# Tuning a helical minibinder against an S4 domain protein

The starting design is an 89-residue, four-helix minibinder against the RNA-binding S4 domain-containing protein from Acidaminococcus fermentans.

Target sequence: MSIGAAPVSASFAALNDIPPREERVKEIKTTVPSLRLDVVAAAGYGVSRTRMSDEIAADKIKVNWQGAKNSSQPIKAGDIISMRGRGRVEVCEIIGQTKKGRISILLKRFI

Starting design: SIYLSKFLKYLRKFVEKIKQYPDSYNEAIAALKYNARNNLSEKGIDIAAKNMKNLLKEYSPGMSEKDVKEITYYYKKALIFARKIILAQ

Computed backbone of the complex, before any changes:
Amino acid sequence: MSIGAAPVSASFAALNDIPPREERVKEIKTTVPSLRLDVVAAAGYGVSRTRMSDEIAADKIKVNWQGAKNSSQPIKAGDIISMRGRGRVEVCEIIGQTKKGRISILLKRFI
Amino acid sequence: SIYLSKFLKYLRKFVEKIKQYPDSYNEAIAALKYNARNNLSEKGIDIAAKNMKNLLKEYSPGMSEKDVKEITYYYKKALIFARKIILAQ
Repeated sequence: MSIGAAPVSASFAALNDIPPREERVKEIKTTVPSLRLDVVAAAGYGVSRTRMSDEIAADKIKVNWQGAKNSSQPIKAGDIISMRGRGRVEVCEIIGQTKKGRISILLKRFI
Repeated sequence: SIYLSKFLKYLRKFVEKIKQYPDSYNEAIAALKYNARNNLSEKGIDIAAKNMKNLLKEYSPGMSEKDVKEITYYYKKALIFARKIILAQ
């Protein structure tokens, strides 16, 4: 298995070495009531949940470069949300739950 | 390994071509990084290739059909060899 593990590490290193073009990144640490697409994307883009539901219904939102299924699509760490003209939102980490049952998350907004 | 060498070859070809299309570059690289780590079933690779083709047409609408096919080919080959690396471990 040593051959397989070393090439996997090398392939990930090569991917990490690809330089981005100048891209602004904002970190967003916040809490959300649930891991629904409309909730998480609204937090990431700084818009109302209702506005985000409208964008999802208009087929303007992709998750991992596929058209969003619906507003309630479950979101997990590693997912990438995109809307043309508004940049990407990466779901970096599901940090945990607060005592009130909200979910603490870390997002990155790429502009 | 032969699979790593082939992966690096097609990765380089993909990046070199996509550099010529600055409006697609960041999105295409983000998609590559995601799919090379997360979506390497045979069906996942086919879907990723279709999604890359659509991405290129959306972000760089002036791109020739020749370049769309060529970039998508390099992208798909890179993902195929990323899969082979994982399957060989």

Binder helices 1, 2 and 4 gather around the target's N-terminal helix, from Pro7 to Asn16. Along the loop that follows, binder Tyr25 and Asn26 hydrogen-bond to the backbone of target Pro19 and Arg21. Binder helices 2 and 3 also meet a second patch, made up of target Trp65 and nearby Asn64, Ile80, Arg84 and Arg88.

Nothing here is measured in a lab: the structures and the effect of every substitution come from computer prediction. Each trial is built on, and compared with, the best design so far, which I call the working design.

## Trial 1: I29F

Computed binding goes down, so the binder keeps Ile29. This helix 2 residue rests against target Ile18, and phenylalanine reaches target Leu15 as well. Neighboring contacts rearrange, with binder Phe7 gaining target Phe12, for example, while binder Leu11 loses target Ala14. The ring may be disturbing a fit that already suits isoleucine.

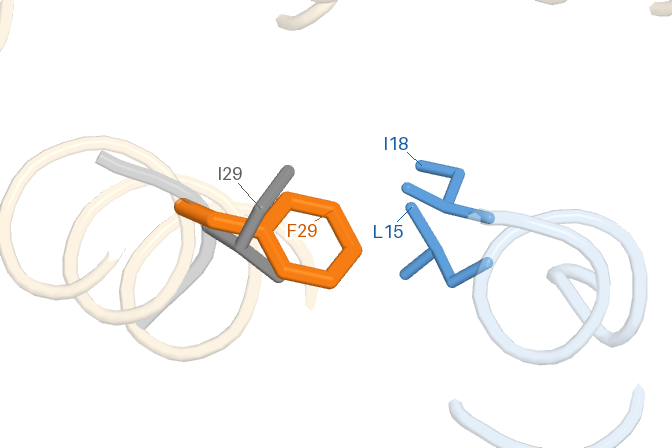
I29F beside target Leu15 and Ile18, with the old side chain in gray, the new one in orange and target residues in blue. Dashes in these pictures mark polar contacts in a single prediction; a bond that most other predictions lack is treated as absent in the text.

## Trial 2: A82L

This variant is predicted to bind more tightly and becomes the working design. Ala82, on binder helix 4, has no lasting contact with the target, whereas leucine reaches target Phe12. Covering that aromatic side chain with a longer hydrophobic one plausibly outweighs the contacts lost elsewhere, such as binder Leu11 with target Ile18.

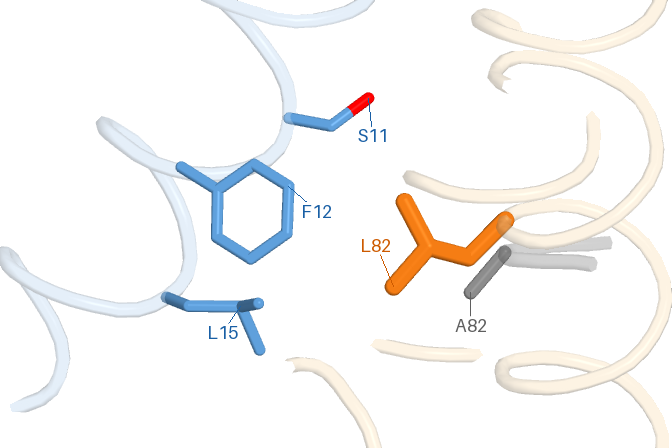
A82L with target Ser11, Phe12 and Leu15.

## Trial 3: E27D+K33R

Computed binding goes up, and both helix 2 substitutions are carried forward. The shorter Asp27 keeps the salt bridge to target Arg88 but gives up glutamate's hydrogen bond to target Trp65. Binder Lys33 only grazes target Leu15, Asn16 and Ile18, while arginine hydrogen-bonds to their backbone and lies against Leu15.

A guanidinium group is well suited to donating hydrogen bonds to backbone carbonyls, which makes it a tempting explanation. Since the substitutions arrive together, though, neither can be given the credit.

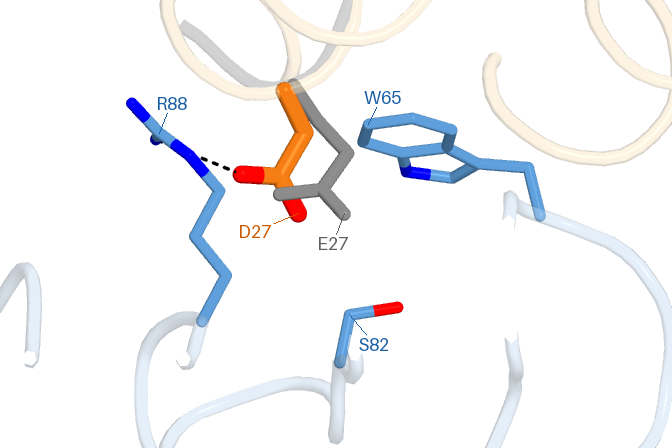
E27D with target Trp65, Ser82 and Arg88.

## Trial 4: I85V

The design is predicted to bind much more weakly, and Ile85 stays. On binder helix 4, both isoleucine and valine touch target Pro7 and Val8, so the local contacts do not explain the size of the drop. Removing a methylene may loosen the fit. Farther away, binder Arg33 loses its hold on target Leu15.

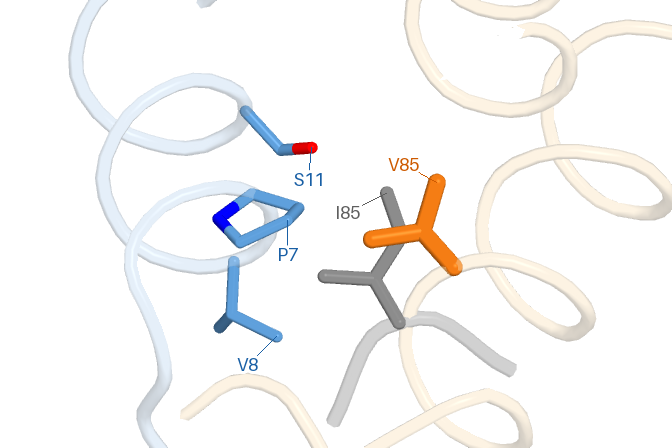
I85V near target Pro7, Val8 and Ser11.

## Trial 5: E58W

Computed binding falls sharply, and the substitution is dropped. In the working design, Glu58 on binder helix 3 forms a salt bridge with target Lys62. Tryptophan lies against target Lys62 and Arg84 but offers them no opposite charge. Extra surface contact seems a poor trade for a carboxylate at this basic patch.

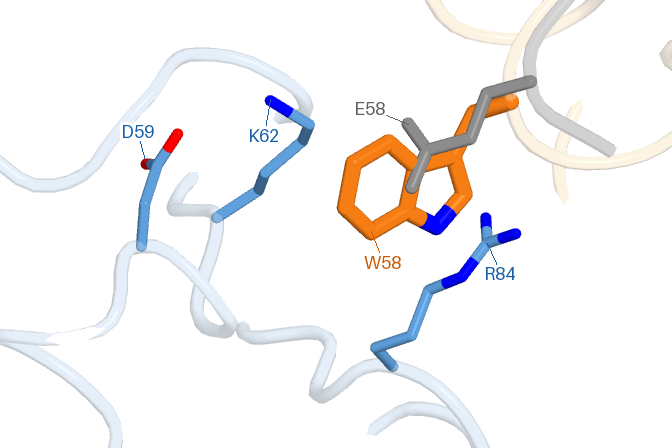
E58W with target Asp59, Lys62 and Arg84.

## Trial 6: E58Y

Tyrosine is predicted to be very harmful too, so Glu58 remains. The new side chain touches target Arg84 and hydrogen-bonds to the backbone of target Arg84 and Gly85. Those bonds apparently cannot make up for the missing salt bridge to target Lys62 and the packing lost along binder helix 2.

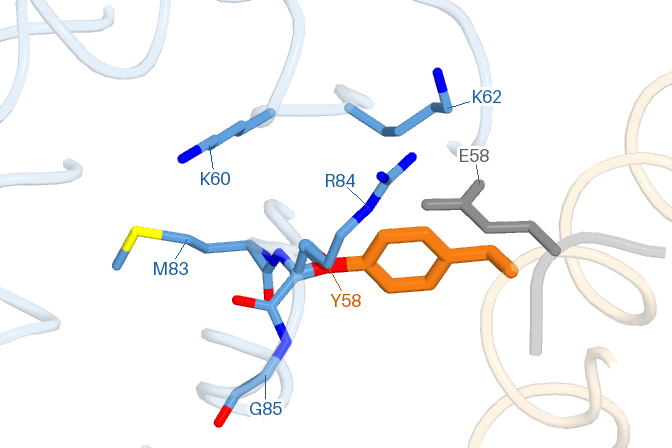
E58Y among target Lys60, Lys62, Met83, Arg84 and Gly85.

## Trial 7: M52Q

The substitution is predicted to be helpful and joins the working design. Neither methionine nor glutamine at this helix 3 position makes a persistent target contact. Elsewhere, binder Leu11 regains target Ile18, and binder Arg33 loses its hydrogen bond to the backbone of target Asn16. The effect may be indirect, but the contacts do not establish a cause.

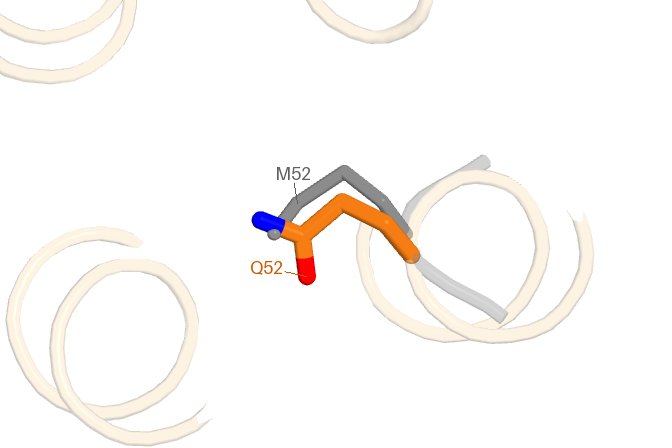
M52Q, with no target residue close enough to be drawn.

## Trial 8: K6E

Computed binding rises, and Glu6 is kept. This helix 1 position has no stable contact with the target before or after the charge reversal. New contacts appear at a distance: binder Tyr59 hydrogen-bonds to the backbone of target Arg84, binder Pro61 touches the same arginine, and binder Ile86 meets target Val8. Altered charge or a small shift in how the helices sit could be responsible.

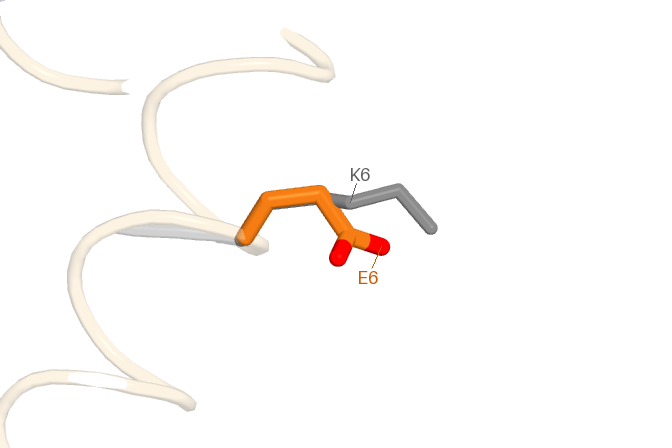
K6E, with no target residue within drawing range.

## Trial 9: Y59A

This variant is predicted to bind more weakly, so Tyr59 is retained. From binder helix 3, the tyrosine lies against target Lys62 and Arg84 and hydrogen-bonds to the Arg84 backbone. Alanine loses all of that, and binder Glu58 and Pro61 also lose contacts with that arginine. The ring probably helps seat this whole edge of the binder.

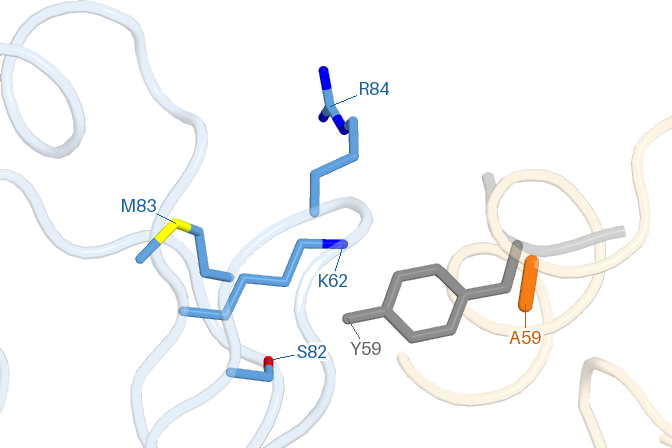
Y59A with target Lys62, Ser82, Met83 and Arg84.

## Trial 10: Y34E

Computed binding drops steeply, and the binder keeps Tyr34. This helix 2 tyrosine hydrogen-bonds to target Asn64 and nestles against target Asn64, Trp65 and Ile80. Glutamate holds on to none of them, and binder Ala30 also parts from target Trp65 and Arg88. The site appears to suit a ring with a polar tip much better than a flexible, charged side chain.

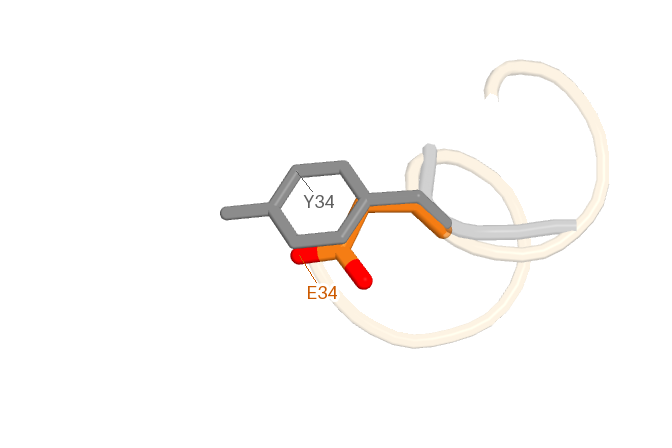
Y34E, with the old binder laid onto the new pose and no target residue close enough to be drawn.

## Trial 11: L4N+A36V

Together these are predicted to be very harmful, and neither is kept. Leu4 on binder helix 1 contacts target Ala10, while asparagine only brushes target Pro7 and Ser11. On helix 2, Val36 makes firmer contact with target Phe12 and Leu15 than alanine does. The cost could come from losing a hydrophobic residue at position 4, from crowding at position 36, or from both.

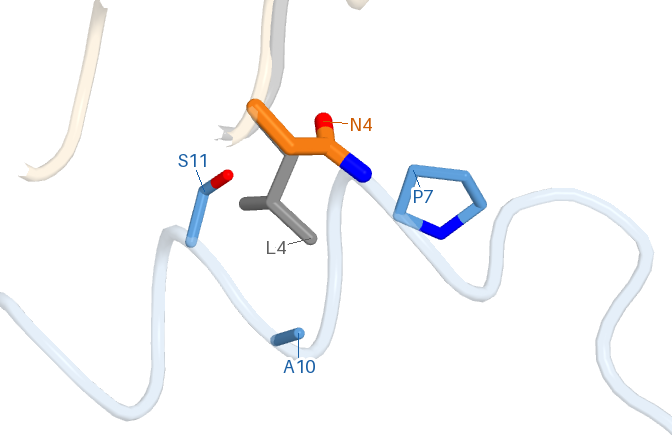
L4N beside target Pro7, Ala10 and Ser11.

## Trial 12: D27Y

Computed binding goes far down, leaving Asp27 in place. Tyrosine still touches target Trp65 and Arg88 and adds a hydrogen bond to the backbone of target Gly87, but it cannot form aspartate's salt bridge with Arg88. Binder Glu58 and Tyr59 also lose hydrogen bonds to target Arg84. Both the missing charge and the added bulk are plausible causes.

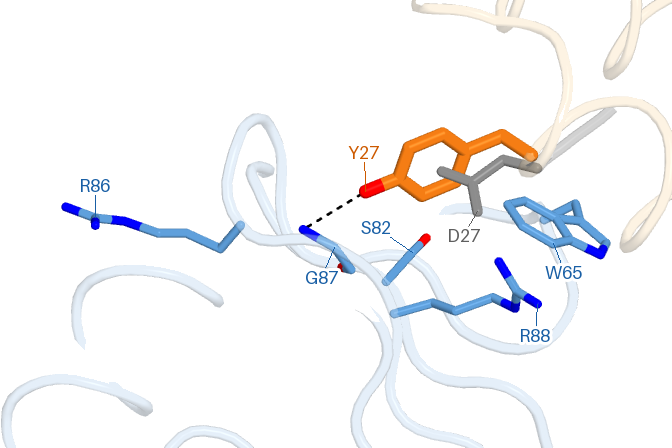
D27Y with target Trp65, Ser82, Arg86, Gly87 and Arg88.

## Trial 13: E58L

The leucine variant is predicted to bind far more weakly and is set aside. It rests against target Arg84 but loses glutamate's salt bridge to target Lys62 and the backbone hydrogen bond with Arg84. Binder Tyr59 and Pro61 come away from that arginine too. Tryptophan, tyrosine and leucine differ in shape yet all lack negative charge, which points to the salt bridge as the likely common factor.

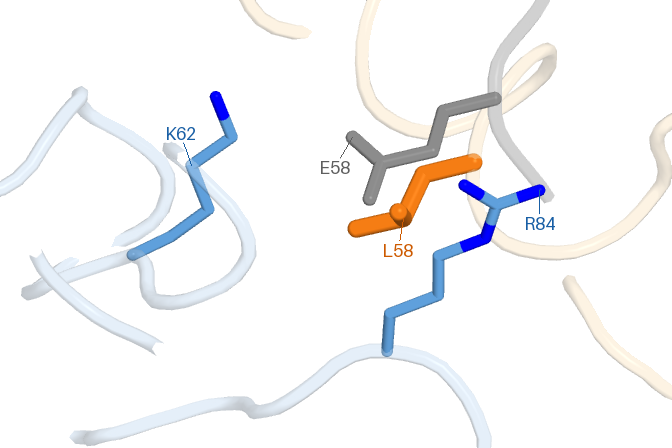
E58L next to target Lys62 and Arg84.

## Trial 14: N51W

Computed binding is essentially unchanged, so the working design keeps Asn51. On binder helix 3, asparagine touches target Trp65, and tryptophan extends that contact to target Lys62, Gln66 and Gly67. Meanwhile, target Arg84 loses its hydrogen bond with binder Tyr59 and its contact with binder Pro61. Gains and losses may simply cancel.

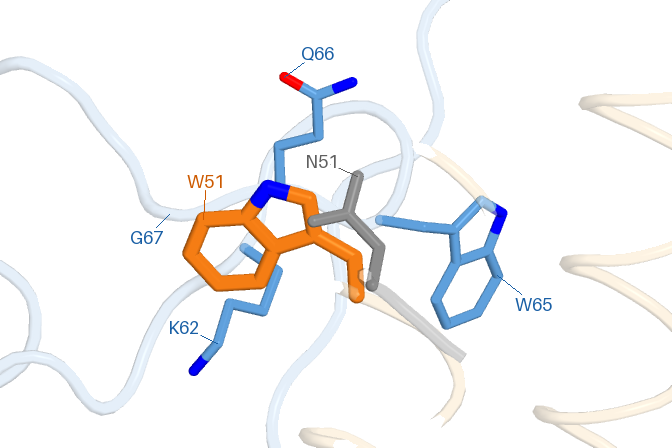
N51W with target Lys62, Trp65, Gln66 and Gly67.

## Trial 15: R33Y

This substitution is predicted to be strongly harmful, and Arg33 stays. Tyrosine preserves the contact with target Leu15 and hydrogen-bonds to target Asn16, but arginine's bonds to the backbone of target Leu15 and Ile18 disappear. A hydroxyl on a rigid ring probably cannot bridge the carbonyls at the end of the target helix as a guanidinium can.

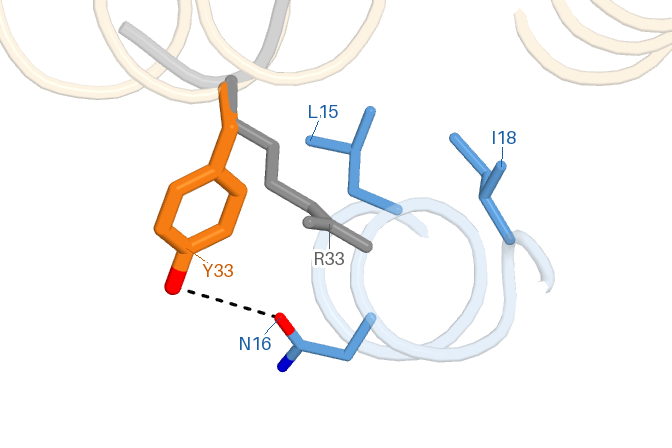
R33Y beside target Leu15, Asn16 and Ile18.

## Trial 16: V15A

Alanine is predicted to be harmless, but it brings no clear gain and is not carried forward. Val15 on binder helix 1 sits against target Ile18, which alanine hardly reaches. Binder Leu11 and Ile29 also cover that isoleucine, perhaps making the valine dispensable. A new hydrogen bond between binder Tyr59 and target Ser82 may compensate as well.

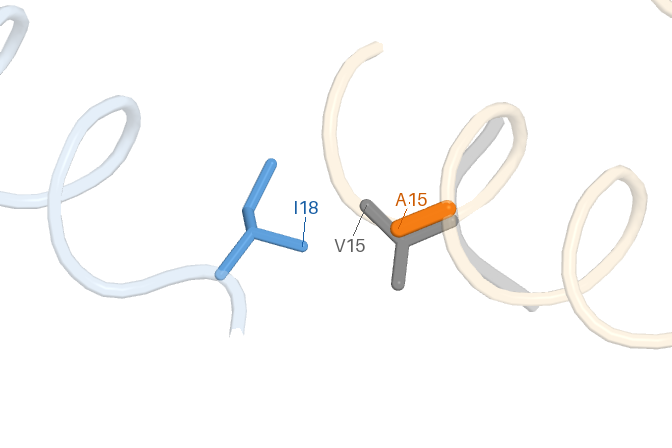
V15A near target Ile18.

## Trial 17: D27S+L55E

Computed binding falls a long way, and both substitutions are discarded. Binder Ser27 hydrogen-bonds to target Trp65 but lacks aspartate's salt bridge to target Arg88. On helix 3, Glu55 keeps leucine's contacts with target Lys62 and Trp65 and adds a salt bridge to Lys62. Binder Glu58 gains a salt bridge to target Arg84, while binder Tyr59 loses its grip there. New ion pairs evidently do not guarantee an improvement, though the blame cannot be assigned to either substitution alone.

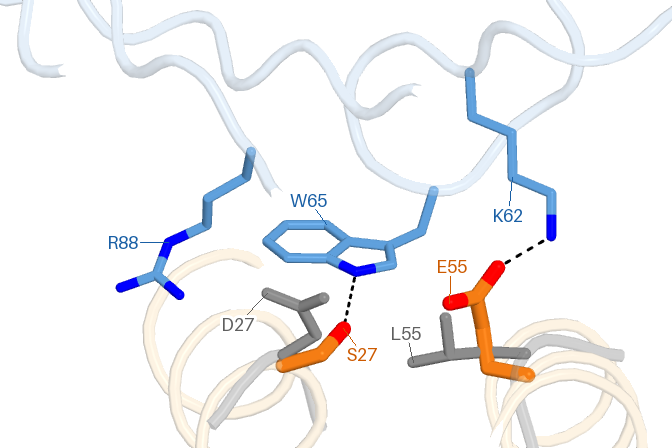
D27S+L55E with target Lys62, Trp65 and Arg88.

## Trial 18: L4K+D27T

The pair is predicted to bind much more weakly and is not adopted. Binder Lys4 only skims target Ala10 and Ser11, where leucine sits firmly against Ala10. Binder Thr27 stays against target Trp65 without the salt bridge to target Arg88. Either could be responsible, although every variant that removes the acid at position 27 shows a large predicted loss.

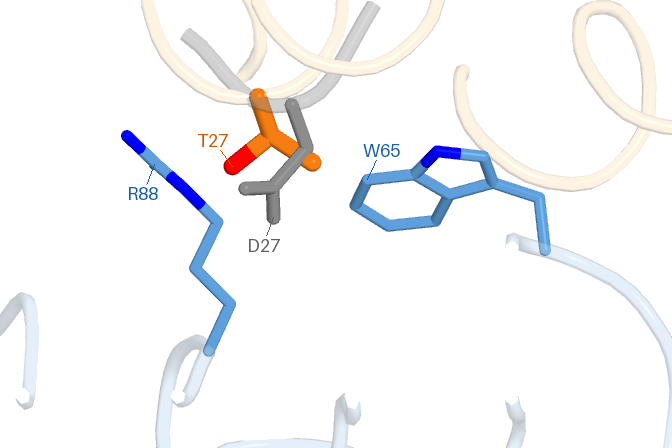
D27T with target Trp65 and Arg88.

## The final design

The best design overall is the one from trial 8, which carries K6E+E27D+K33R+M52Q+A82L. It is predicted to bind much more tightly than the starting design, and its interface is modelled with confidence.

Final sequence: SIYLSEFLKYLRKFVEKIKQYPDSYNDAIAALRYNARNNLSEKGIDIAAKNQKNLLKEYSPGMSEKDVKEITYYYKKALIFLRKIILAQ

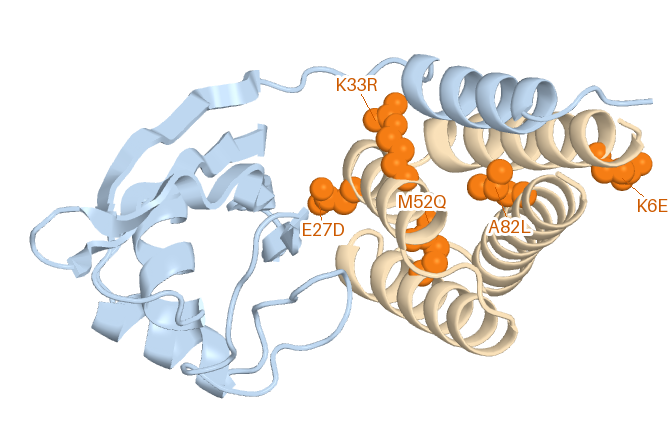
The whole final complex, with the target in pale blue, the binder in pale orange and side chains that differ from the start as orange spheres.

## What this target wants from a binder

Along the target's N-terminal helix and the following loop, the predictions favor hydrophobic side chains of well-matched size: binder Leu82 against target Phe12, binder Ile85 against target Pro7 and Val8, and binder Ile29 against target Ile18. At binder position 33, they favor an arginine that bonds to the target backbone. Binder Leu4 is worth keeping, although its polar replacements appear only in paired trials.

Around target Trp65, the predictions favor acids and tyrosines. Binder Asp27 pairs with target Arg88, and binder Glu58 with target Lys62. Binder Tyr34 and Tyr59 combine ring contact with hydrogen bonds to target Asn64 and Arg84, respectively. Away from the interface, binder Glu6 and Gln52 are favored for reasons the contacts leave open, while position 15 tolerates alanine and position 51 tryptophan.

The predictions argue against removing either interface acid, giving up either of those tyrosines, putting an aromatic ring at binder position 29 or 33, or shortening binder Ile85. At the target's basic residues in particular, they favor a matching charge over a larger contact surface.